The binder covers a mostly helical surface of dTTP/UTP pyrophosphatase from Pseudomonas fluorescens, where alanine, methionine and cysteine side chains lie among charged residues. It is a 75-residue minibinder that meets this surface with its first two helices. All structures and effects on binding described here are computed, and none has been measured.

Target sequence: MKKLYLASGSPRRRELLTQIGIPFTAISADIDETPLANESPLAYVERLARGKAEAGRRIVTSEPPFCVLGADTAVVLDGKILGKPVDEADACAMLMMLSGKEHEVLTAIAVLDGERCESRVVRSLVRFRSISREEAAAYWASGEPRDKAGGYGIQGLGAVFVAGLNGSYSAVVGLPVCESAELLGHFGIPCWQTLNAQ

Starting binder sequence: SAEYTRFGRNLLDAMRRMARRPPEPGDLDRAETYIYFLLERLRDQGNDEGIREAMRVYRPLARRLRRAERERAAQ

This is the structural model for those sequences.
């Protein structure tokens, strides 16, 4: 049975892997996240997911066989990536841009072993209801948007803004569990392992 | 007088802070977004003095940020 290393600090990605019964060890994935010239958001998230898996591989000292899973999530509006808010003004401005509109969430995954790296990108469309400035300020005060791309989280207090979703809910949360289980299975790491654990 | 809501003051102050430090990637997009929502609010209020003050902050900031983006693109 191959060991899996998750090259991500995201509590949500850890929770989602645990949810589908895949054992893992979390490791660091710090990389340069500067976009390349003329890079599309799709190419960007895939490059970062692959880069995080590669960075994670360099940290692992265990003997083969093992795999490293990298992931990255981008919120995209009108072709532009909305990162994590830098302060209250930024967070509120992001919500006002997203208010009453549909936006994209792109989540990339990459699985790396000693020989190959394979990646997937999952696109989801999220529709927001209209959001008032007062709601945006109250949401910032909760603390939830501080560490989230686009300044919101669909799995928590920010759920009240989401009027519709076309795509993968788990991908919007941070890890597309269907695609992850399929890809990891191809690398010899089955899901639902905890059902048979002793 | 140039009265602002809390939301408007936060946007104006964020632009002032940007003006006081070296430009960073993404700052131009932020400044353009901030001035858009600030002016929308000030126009709704009929606050012409506020509009003039906001533009006095925004115009030189935007000029600096555009220059910085051109310089990064040339590297």
């Amino acid at each position: 049975m191959k060991k899996l290393y998750l090259a991500s600090g995201s509590p949500r990605r850890r929770e989602l892997l645990t949810q589908i019964g895949i054992p893992f060890t979390a490791i660091s994935a710090d990389i340069d996240e500067t976009p390349l010239a003329n890079e599309s958001p799709l190419a960007y998230v895939e490059r970062l997911a692959r880069g995080k898996a590669e960075a994670g591989r360099r940290i692992v000292t265990s003997e083969p066989p093992f795999c490293v899973l990298g992931a990255d999530t981008a919120v995209v509006l009108d072709g532009k990536i909305l990162g994590k808010p830098v302060d209250e003004a930024d967070a509120c401005a992001m919500l006002m841009m997203l208010s009453g509109k549909e936006h994209e969430v792109l989540t990339a995954i990459a699985v790396l072993d000693g020989e190959r790296c394979e990646s997937r990108v999952v696109r989801s469309l999220v529709r927001f209801r209209s959001i008032s400035r007062e709601e945006a300020a109250a949401y910032w005060a909760s603390g939830e948007p501080r560490d989230k791309a686009g300044g919101y989280g669909i799995q928590g207090l920010g759920a009240v803004f989401v009027a519709g979703l076309n795509g993968s809910y788990s991908a919007v949360v941070g890890l597309p569990v269907c695609e992850s289980a399929e890809l990891l299975g191809h690398f010899g790491i089955p899901c639902w392992q905890t059902l048979n654990a002793q | 007088s140039a009265e602002y809501t809390r939301f408007g003051r936060n946007l104006l102050d964020a632009m002032r802070r940007m003006a006081r430090r070296p430009p960073e990637p993404g700052d131009l997009d932020r400044a353009e977004t901030y001035i858009y929502f600030l002016l929308e609010r000030l126009r709704d209020q009929g606050n012409d003095e506020g509009i003039r003050e906001a533009m006095r902050v925004y115009r030189p900031l935007a000029r600096r940020l555009r220059r910085a983006e051109r310089e990064r693109a040339a590297q």

Each round edits the baseline, meaning the best design so far, and compares the variant with it. Edited positions always belong to the binder.

Round 1 makes the edit Q45H in helix 2, where the glutamine has no lasting contact with the target. Probably, Q45H leaves the modelled binder holding the target about as tightly as before. The histidine also makes no stable contact, which would explain the result, although a few contacts appear elsewhere. The starting design remains the baseline.

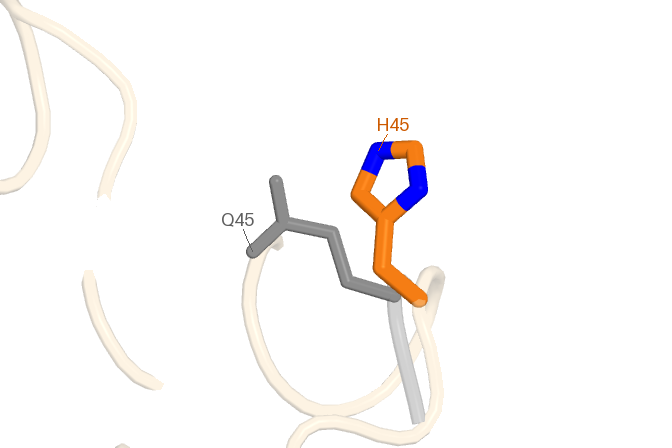
The Q45H site, with the old side chain gray, the new one orange and no target residue (blue in other close-ups) near enough to draw. These views use one predicted model apiece and draw its polar contacts as dashes; the text goes by what most predictions agree on, which may be fewer bonds.

Round 2 tests F7Q in helix 1, where the phenylalanine rests against target C92, M96 and R133. From what the model says, F7Q likely diminishes binding greatly, and it is dropped. The variant cannot be placed reliably on the target. A polar amide is presumably a poor substitute for a ring that covers sulfur-containing side chains and part of an arginine.

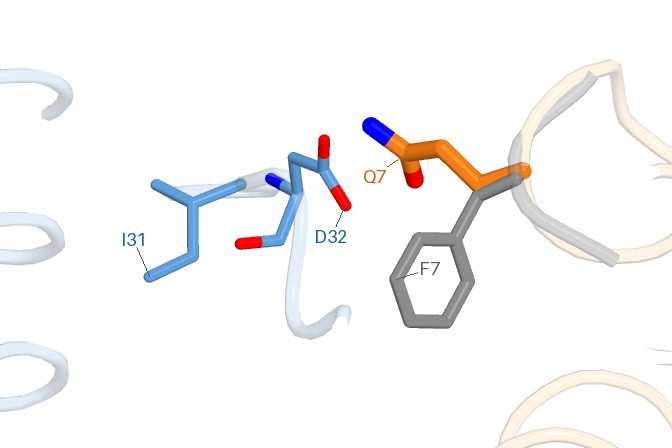
F7Q with target I31 and D32, the baseline superimposed on the variant's pose.

Round 3 combines R6Y in helix 1 with F37M in helix 2. Binder R6 forms a salt bridge with target E88, and F37 lies against target M96 and M97. Relative to the baseline, the pair sharply lowers predicted affinity and is not kept. No dependable binding mode emerges. Losing the charge pair or the ring over the methionines could each be costly, but the two effects cannot be separated.

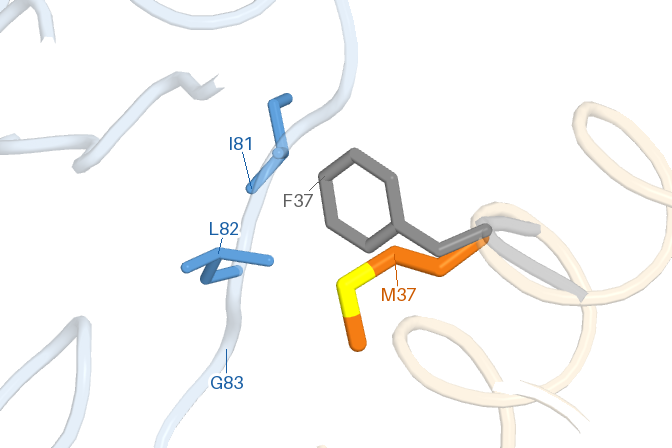
F37M with target I81, L82 and G83, the baseline superimposed on the variant's pose.

Round 4 pairs N10H with L11F in helix 1. The asparagine only grazes target E88 and A89, while the leucine sits against A89. Compared with the baseline, the variant is predicted to be far weaker, and it is discarded. Its position on the target is uncertain. Two adjacent rings may be too bulky for this close approach to the target helix, though neither can be blamed individually.

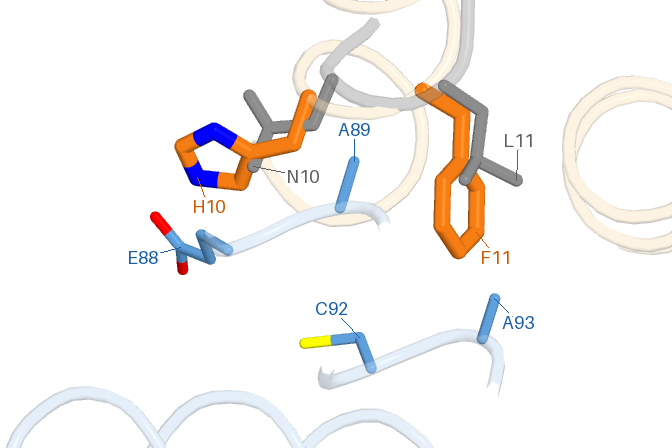
N10H and L11F with target E88, A89, C92 and A93.

Round 5 introduces T33Q in helix 2, where the threonine touches target M97. The edit probably leaves the modelled binder attached much less tightly, so T33 stays. The predicted complex is too uncertain to supply new contacts. One possibility is that a compact, branched residue fits here, whereas a longer one pushes a polar amide into a largely nonpolar space.

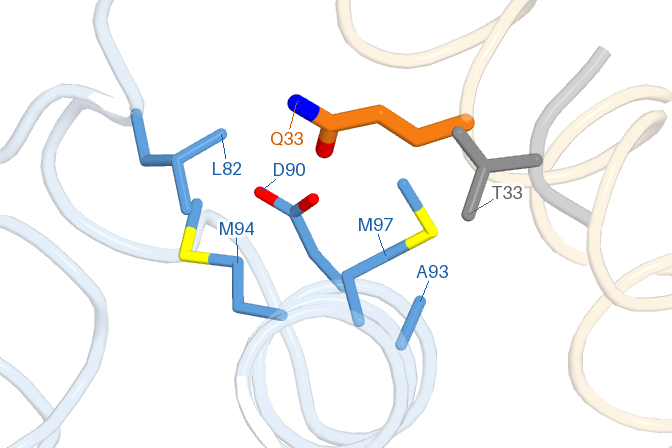
T33Q with target L82, D90, A93, M94 and M97.

Round 6 applies A14G in helix 1 and R41D in helix 2. The alanine brushes target A89, and the arginine holds its positive charge close to that of target R133. According to the model, the pair likely enhances binding, and both edits enter the baseline. G14 remains marginal, while D41 lies against R133 and forms a salt bridge with it. Binder N10 also settles against target E88 and A89, and the hydrogen bond from binder Y34 moves to the backbone of target D90. Turning repulsion into attraction is a plausible explanation, although a contribution from A14G cannot be excluded.

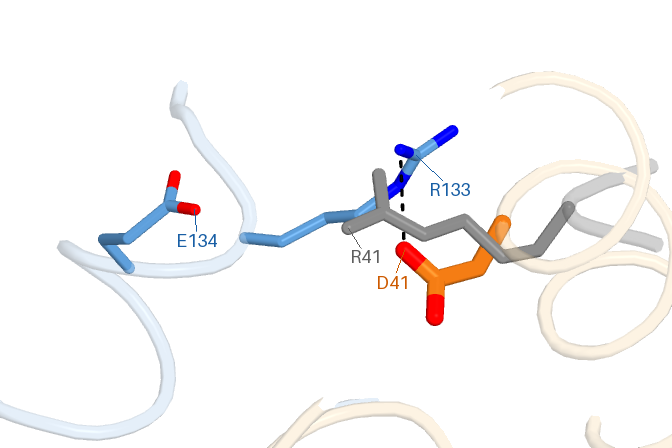
R41D with target R133 and E134.

Round 7 tests E40W in helix 2, replacing a glutamate that also pairs with target R133. Against the new baseline, E40W lowers predicted affinity and is rejected. The tryptophan reaches target M96, and binder D44 comes against R133. The added nonpolar contact apparently does not make up for exchanging an acid for a bulky ring beside the arginine.

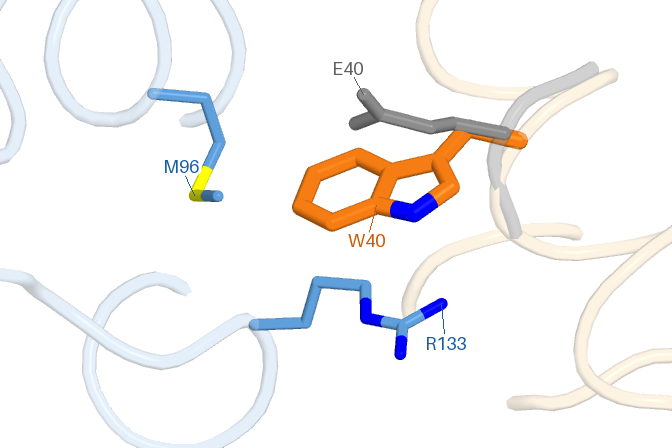
E40W with target M96 and R133.

Round 8 makes the edit D41T, at the aspartate that touches target R133 and pairs with its charge. Predicted binding versus the baseline is weaker, so D41 is retained. The threonine still touches R133 and forms a hydrogen bond with it. This suggests that a neutral hydroxyl cannot fully replace a negative charge here.

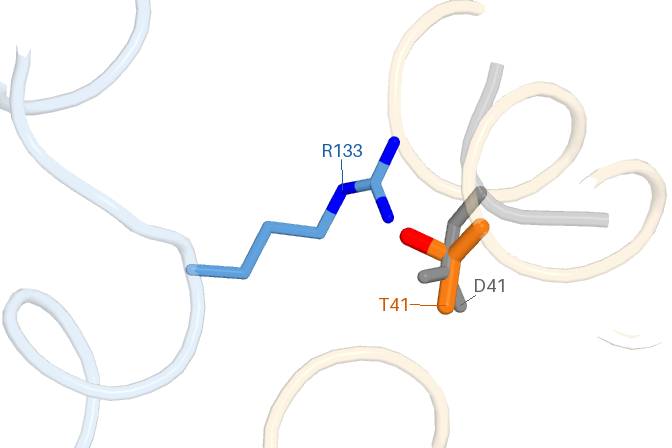
D41T with target R133.

Round 9 combines D29E and R30Y in helix 2, where the old residues form salt bridges with target K80 and D90, respectively. In the prediction, the pair probably loosens binding, and neither edit is kept. E29 touches target M97 and pairs with K101, but also approaches the like-charged D78. Y30 lies against target K80 and M97 and hydrogen-bonds to D90. The binder shifts as a whole, and its F7 leaves target M96 while gaining contact with E88 and A89. That displacement may cost more than the new contacts return.

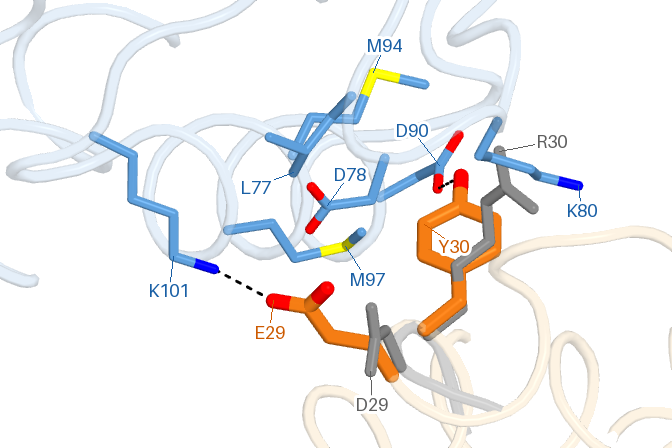
D29E and R30Y with target D78, K80, D90, M97 and K101, the baseline superimposed on the variant's pose.

Round 10 introduces F7M, at the ring that contacts target C92, M96 and R133. The model indicates that F7M likely diminishes binding severely, and the baseline stands. No trustworthy arrangement of the complex is found. Since methionine fares poorly as glutamine does, nonpolar character alone seems insufficient, and the breadth and rigidity of the ring may matter.

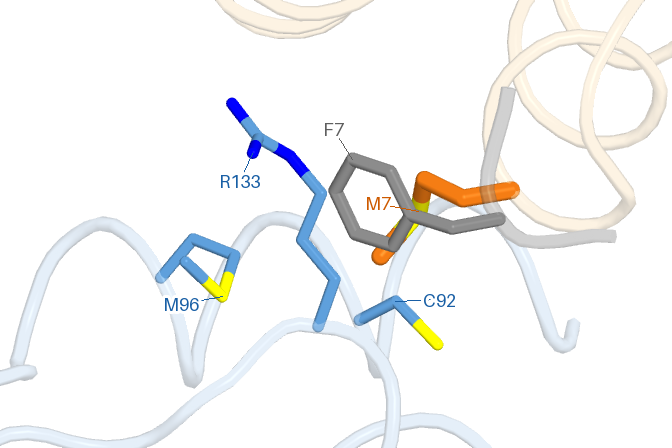
F7M with target C92, M96 and R133.

Round 11 tests V57L in helix 3, where the valine makes no persistent contact with the target. Relative to the baseline, V57L raises predicted affinity and is carried forward. The leucine has no stable target contact either, but binder R6, F7 and R17 gain packing against target A137, A136 and D87, respectively. A larger side chain might adjust how the binder's helices sit together, but contacts at position 57 do not explain the gain.

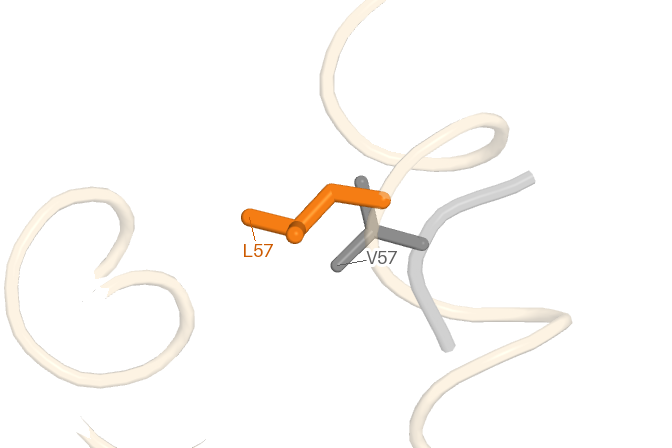
The V57L site, with no target residue near enough to draw.

Round 12 pairs R6V with F7Q in helix 1. The arginine now touches target A137, and the phenylalanine meets C92, M96, R133 and A136. Set against the baseline, computed binding is far weaker, and both edits are dropped. The binder has no well-defined placement. F7Q has a similar effect alone in round 2, so this result says little about R6V.

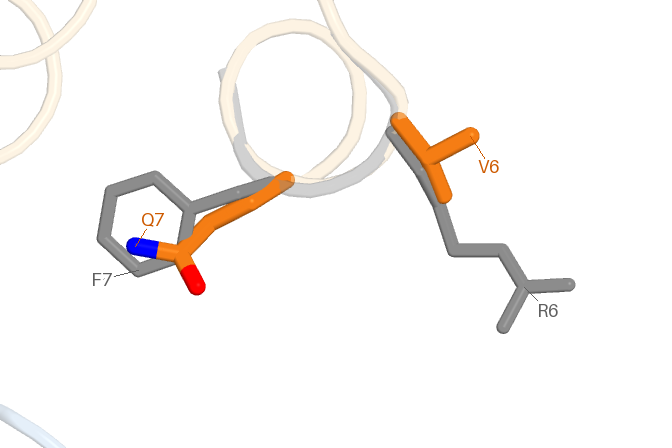
R6V and F7Q, the baseline superimposed on the variant's pose, with no target residue near enough to draw.

Round 13 makes the edit D29Q, removing the charge that pairs with target K80. Probably, D29Q leaves predicted binding about as tight as it was, and the baseline is unchanged. The glutamine finds no regular partner, and binder R30 loses its salt bridge with target D90. Meanwhile, binder R6 and N10 gain contact with target A138 and C92, respectively. Either these salt bridges contribute little or the added packing offsets their loss.

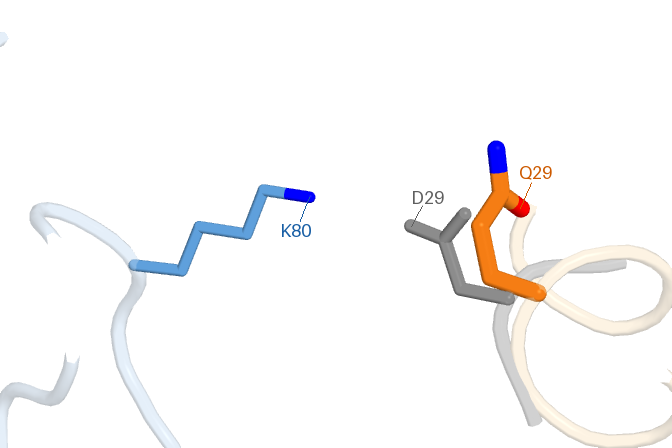
D29Q with target K80.

Round 14 introduces D41Q, again replacing the aspartate paired with target R133. From the model, D41Q likely diminishes binding by a wide margin, and it is rejected. The glutamine touches R133 without a salt bridge, and the bridge between binder D29 and target K80 also disappears. Together with D41T, this points to negative charge as the useful property at position 41. Threonine's hydrogen bond may explain its smaller penalty.

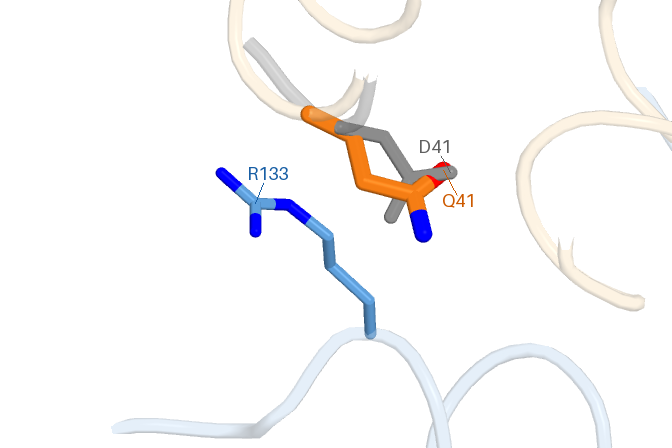
D41Q with target R133.

Round 15 combines F7V with R30Y. The phenylalanine lies against target C92, M96, R133 and A136, and the arginine pairs with target D90. The two edits take predicted affinity far below the baseline and are discarded. The model gives no reliable geometry from which to read contacts. Valine may be too small to replace the ring, in keeping with the other edits at position 7, but R30Y could share responsibility.

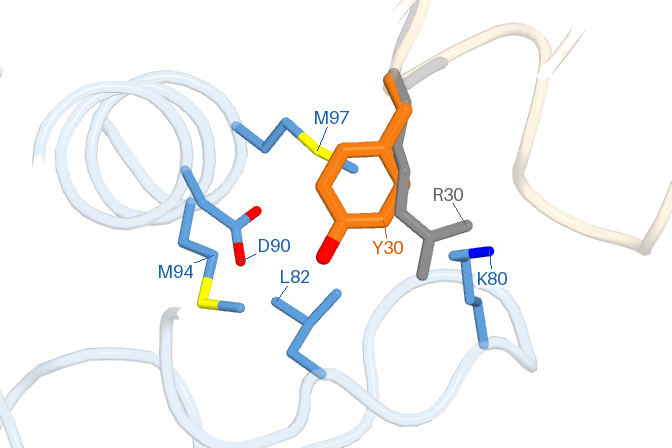
R30Y with target K80, L82, D90, M94 and M97, the baseline superimposed on the variant's pose.

Round 16 tests N10I in helix 1, where the asparagine rests against target E88. Versus the baseline, predicted binding is stronger, and N10I is adopted. The isoleucine keeps the E88 contact and extends to target A89, C92 and A137, although binder F7 and R17 lose their packing against target A136 and D87. A branched, nonpolar side chain probably fills the space between these helical stretches of the target better than an amide does.

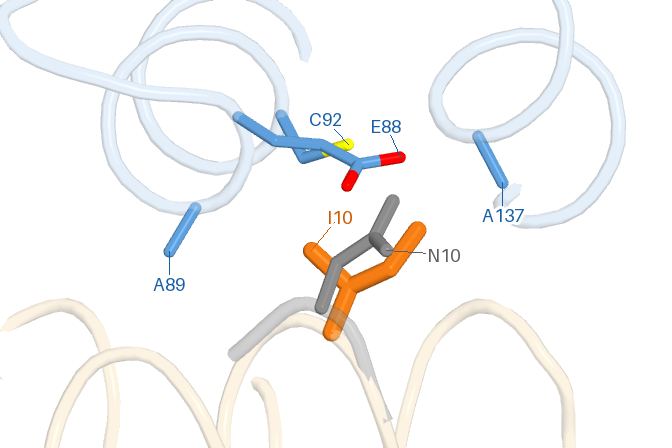
N10I with target E88, A89, C92 and A137.

Round 17 applies D29E alone, lengthening the acid that pairs with target K80. The edit keeps predicted affinity at about the baseline level and is not carried forward. E29 preserves the salt bridge, while the one between binder R30 and target D90 is lost. Position 29 thus appears tolerant. This makes R30Y the likelier source of the decline in round 9, although the baselines differ.

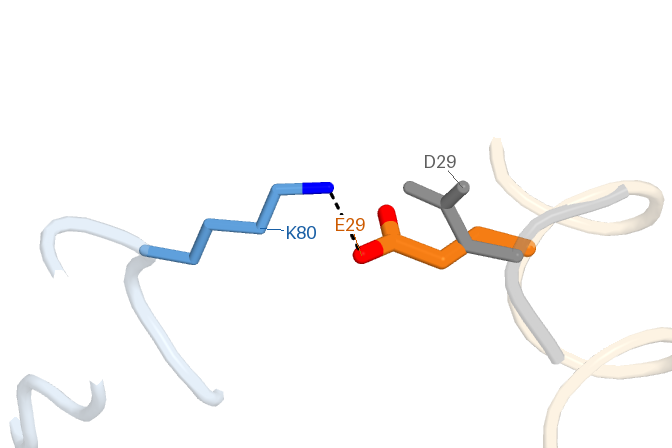
D29E with target K80.

Round 18 introduces Y34W in helix 2. The tyrosine covers target A89, D90 and A93 and hydrogen-bonds to the D90 backbone. Y34W probably leaves the modelled binder bound about as tightly, so Y34 stays. The tryptophan covers A89 and D90 without the hydrogen bond, binder F37 takes up the contact with target A93, and binder E40 loses its salt bridge with target R133. Aromatic coverage seems to matter more here than the hydroxyl.

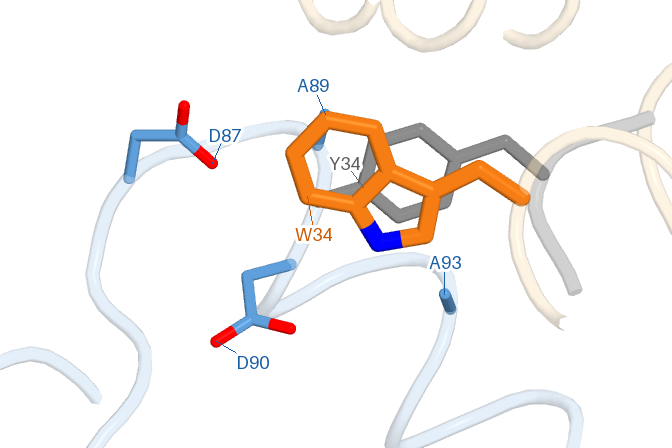
Y34W with target D87, A89, D90 and A93.

The best design overall is the round 16 variant, which carries N10I, A14G, R41D and V57L. It ranks far above the starting design in predicted binding, and its interface is modelled with confidence.

Final binder sequence: SAEYTRFGRILLDGMRRMARRPPEPGDLDRAETYIYFLLEDLRDQGNDEGIREAMRLYRPLARRLRRAERERAAQ

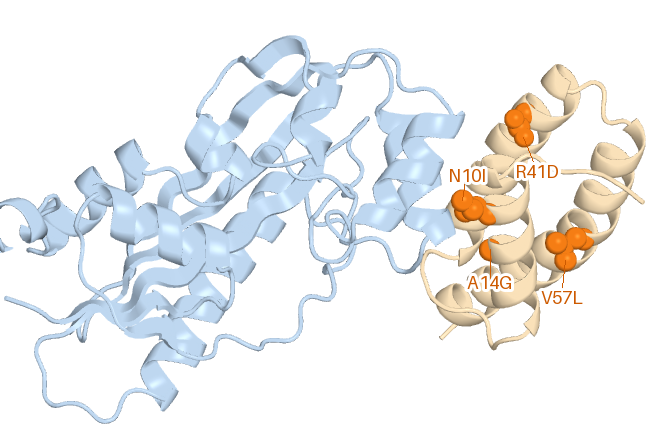
The final complex, with the target pale blue, the binder pale orange and the side chains that differ from the start as orange spheres.

The predictions favor a binder that covers the target's A89, C92, A93, M96 and M97 with closely fitting, largely nonpolar side chains. On helix 1, this means phenylalanine at position 7, against target M96 and R133, and a branched hydrophobic residue such as isoleucine at position 10. On helix 2, it means a compact threonine at position 33 and an aromatic residue, either tyrosine or tryptophan, at position 34. Binder L11 and F37 belong to the same patch and seem worth keeping, although each is changed only alongside another edit.

Beside that patch, the predictions favor acidic side chains around target R133, particularly aspartate at binder position 41, with glutamate preferred to tryptophan at position 40. The salt bridges to target K80 and D90 appear less important, and binder positions 29 and 45 accept the substitutions tried singly. Leucine is preferred to valine at position 57, apparently through an indirect effect. The changes to avoid are removal of the ring at position 7, glutamine at position 33 and a neutral or positive residue at position 41. On the less certain evidence of paired edits, the predictions also disfavor tyrosine at position 30 and rings at positions 10 and 11 together.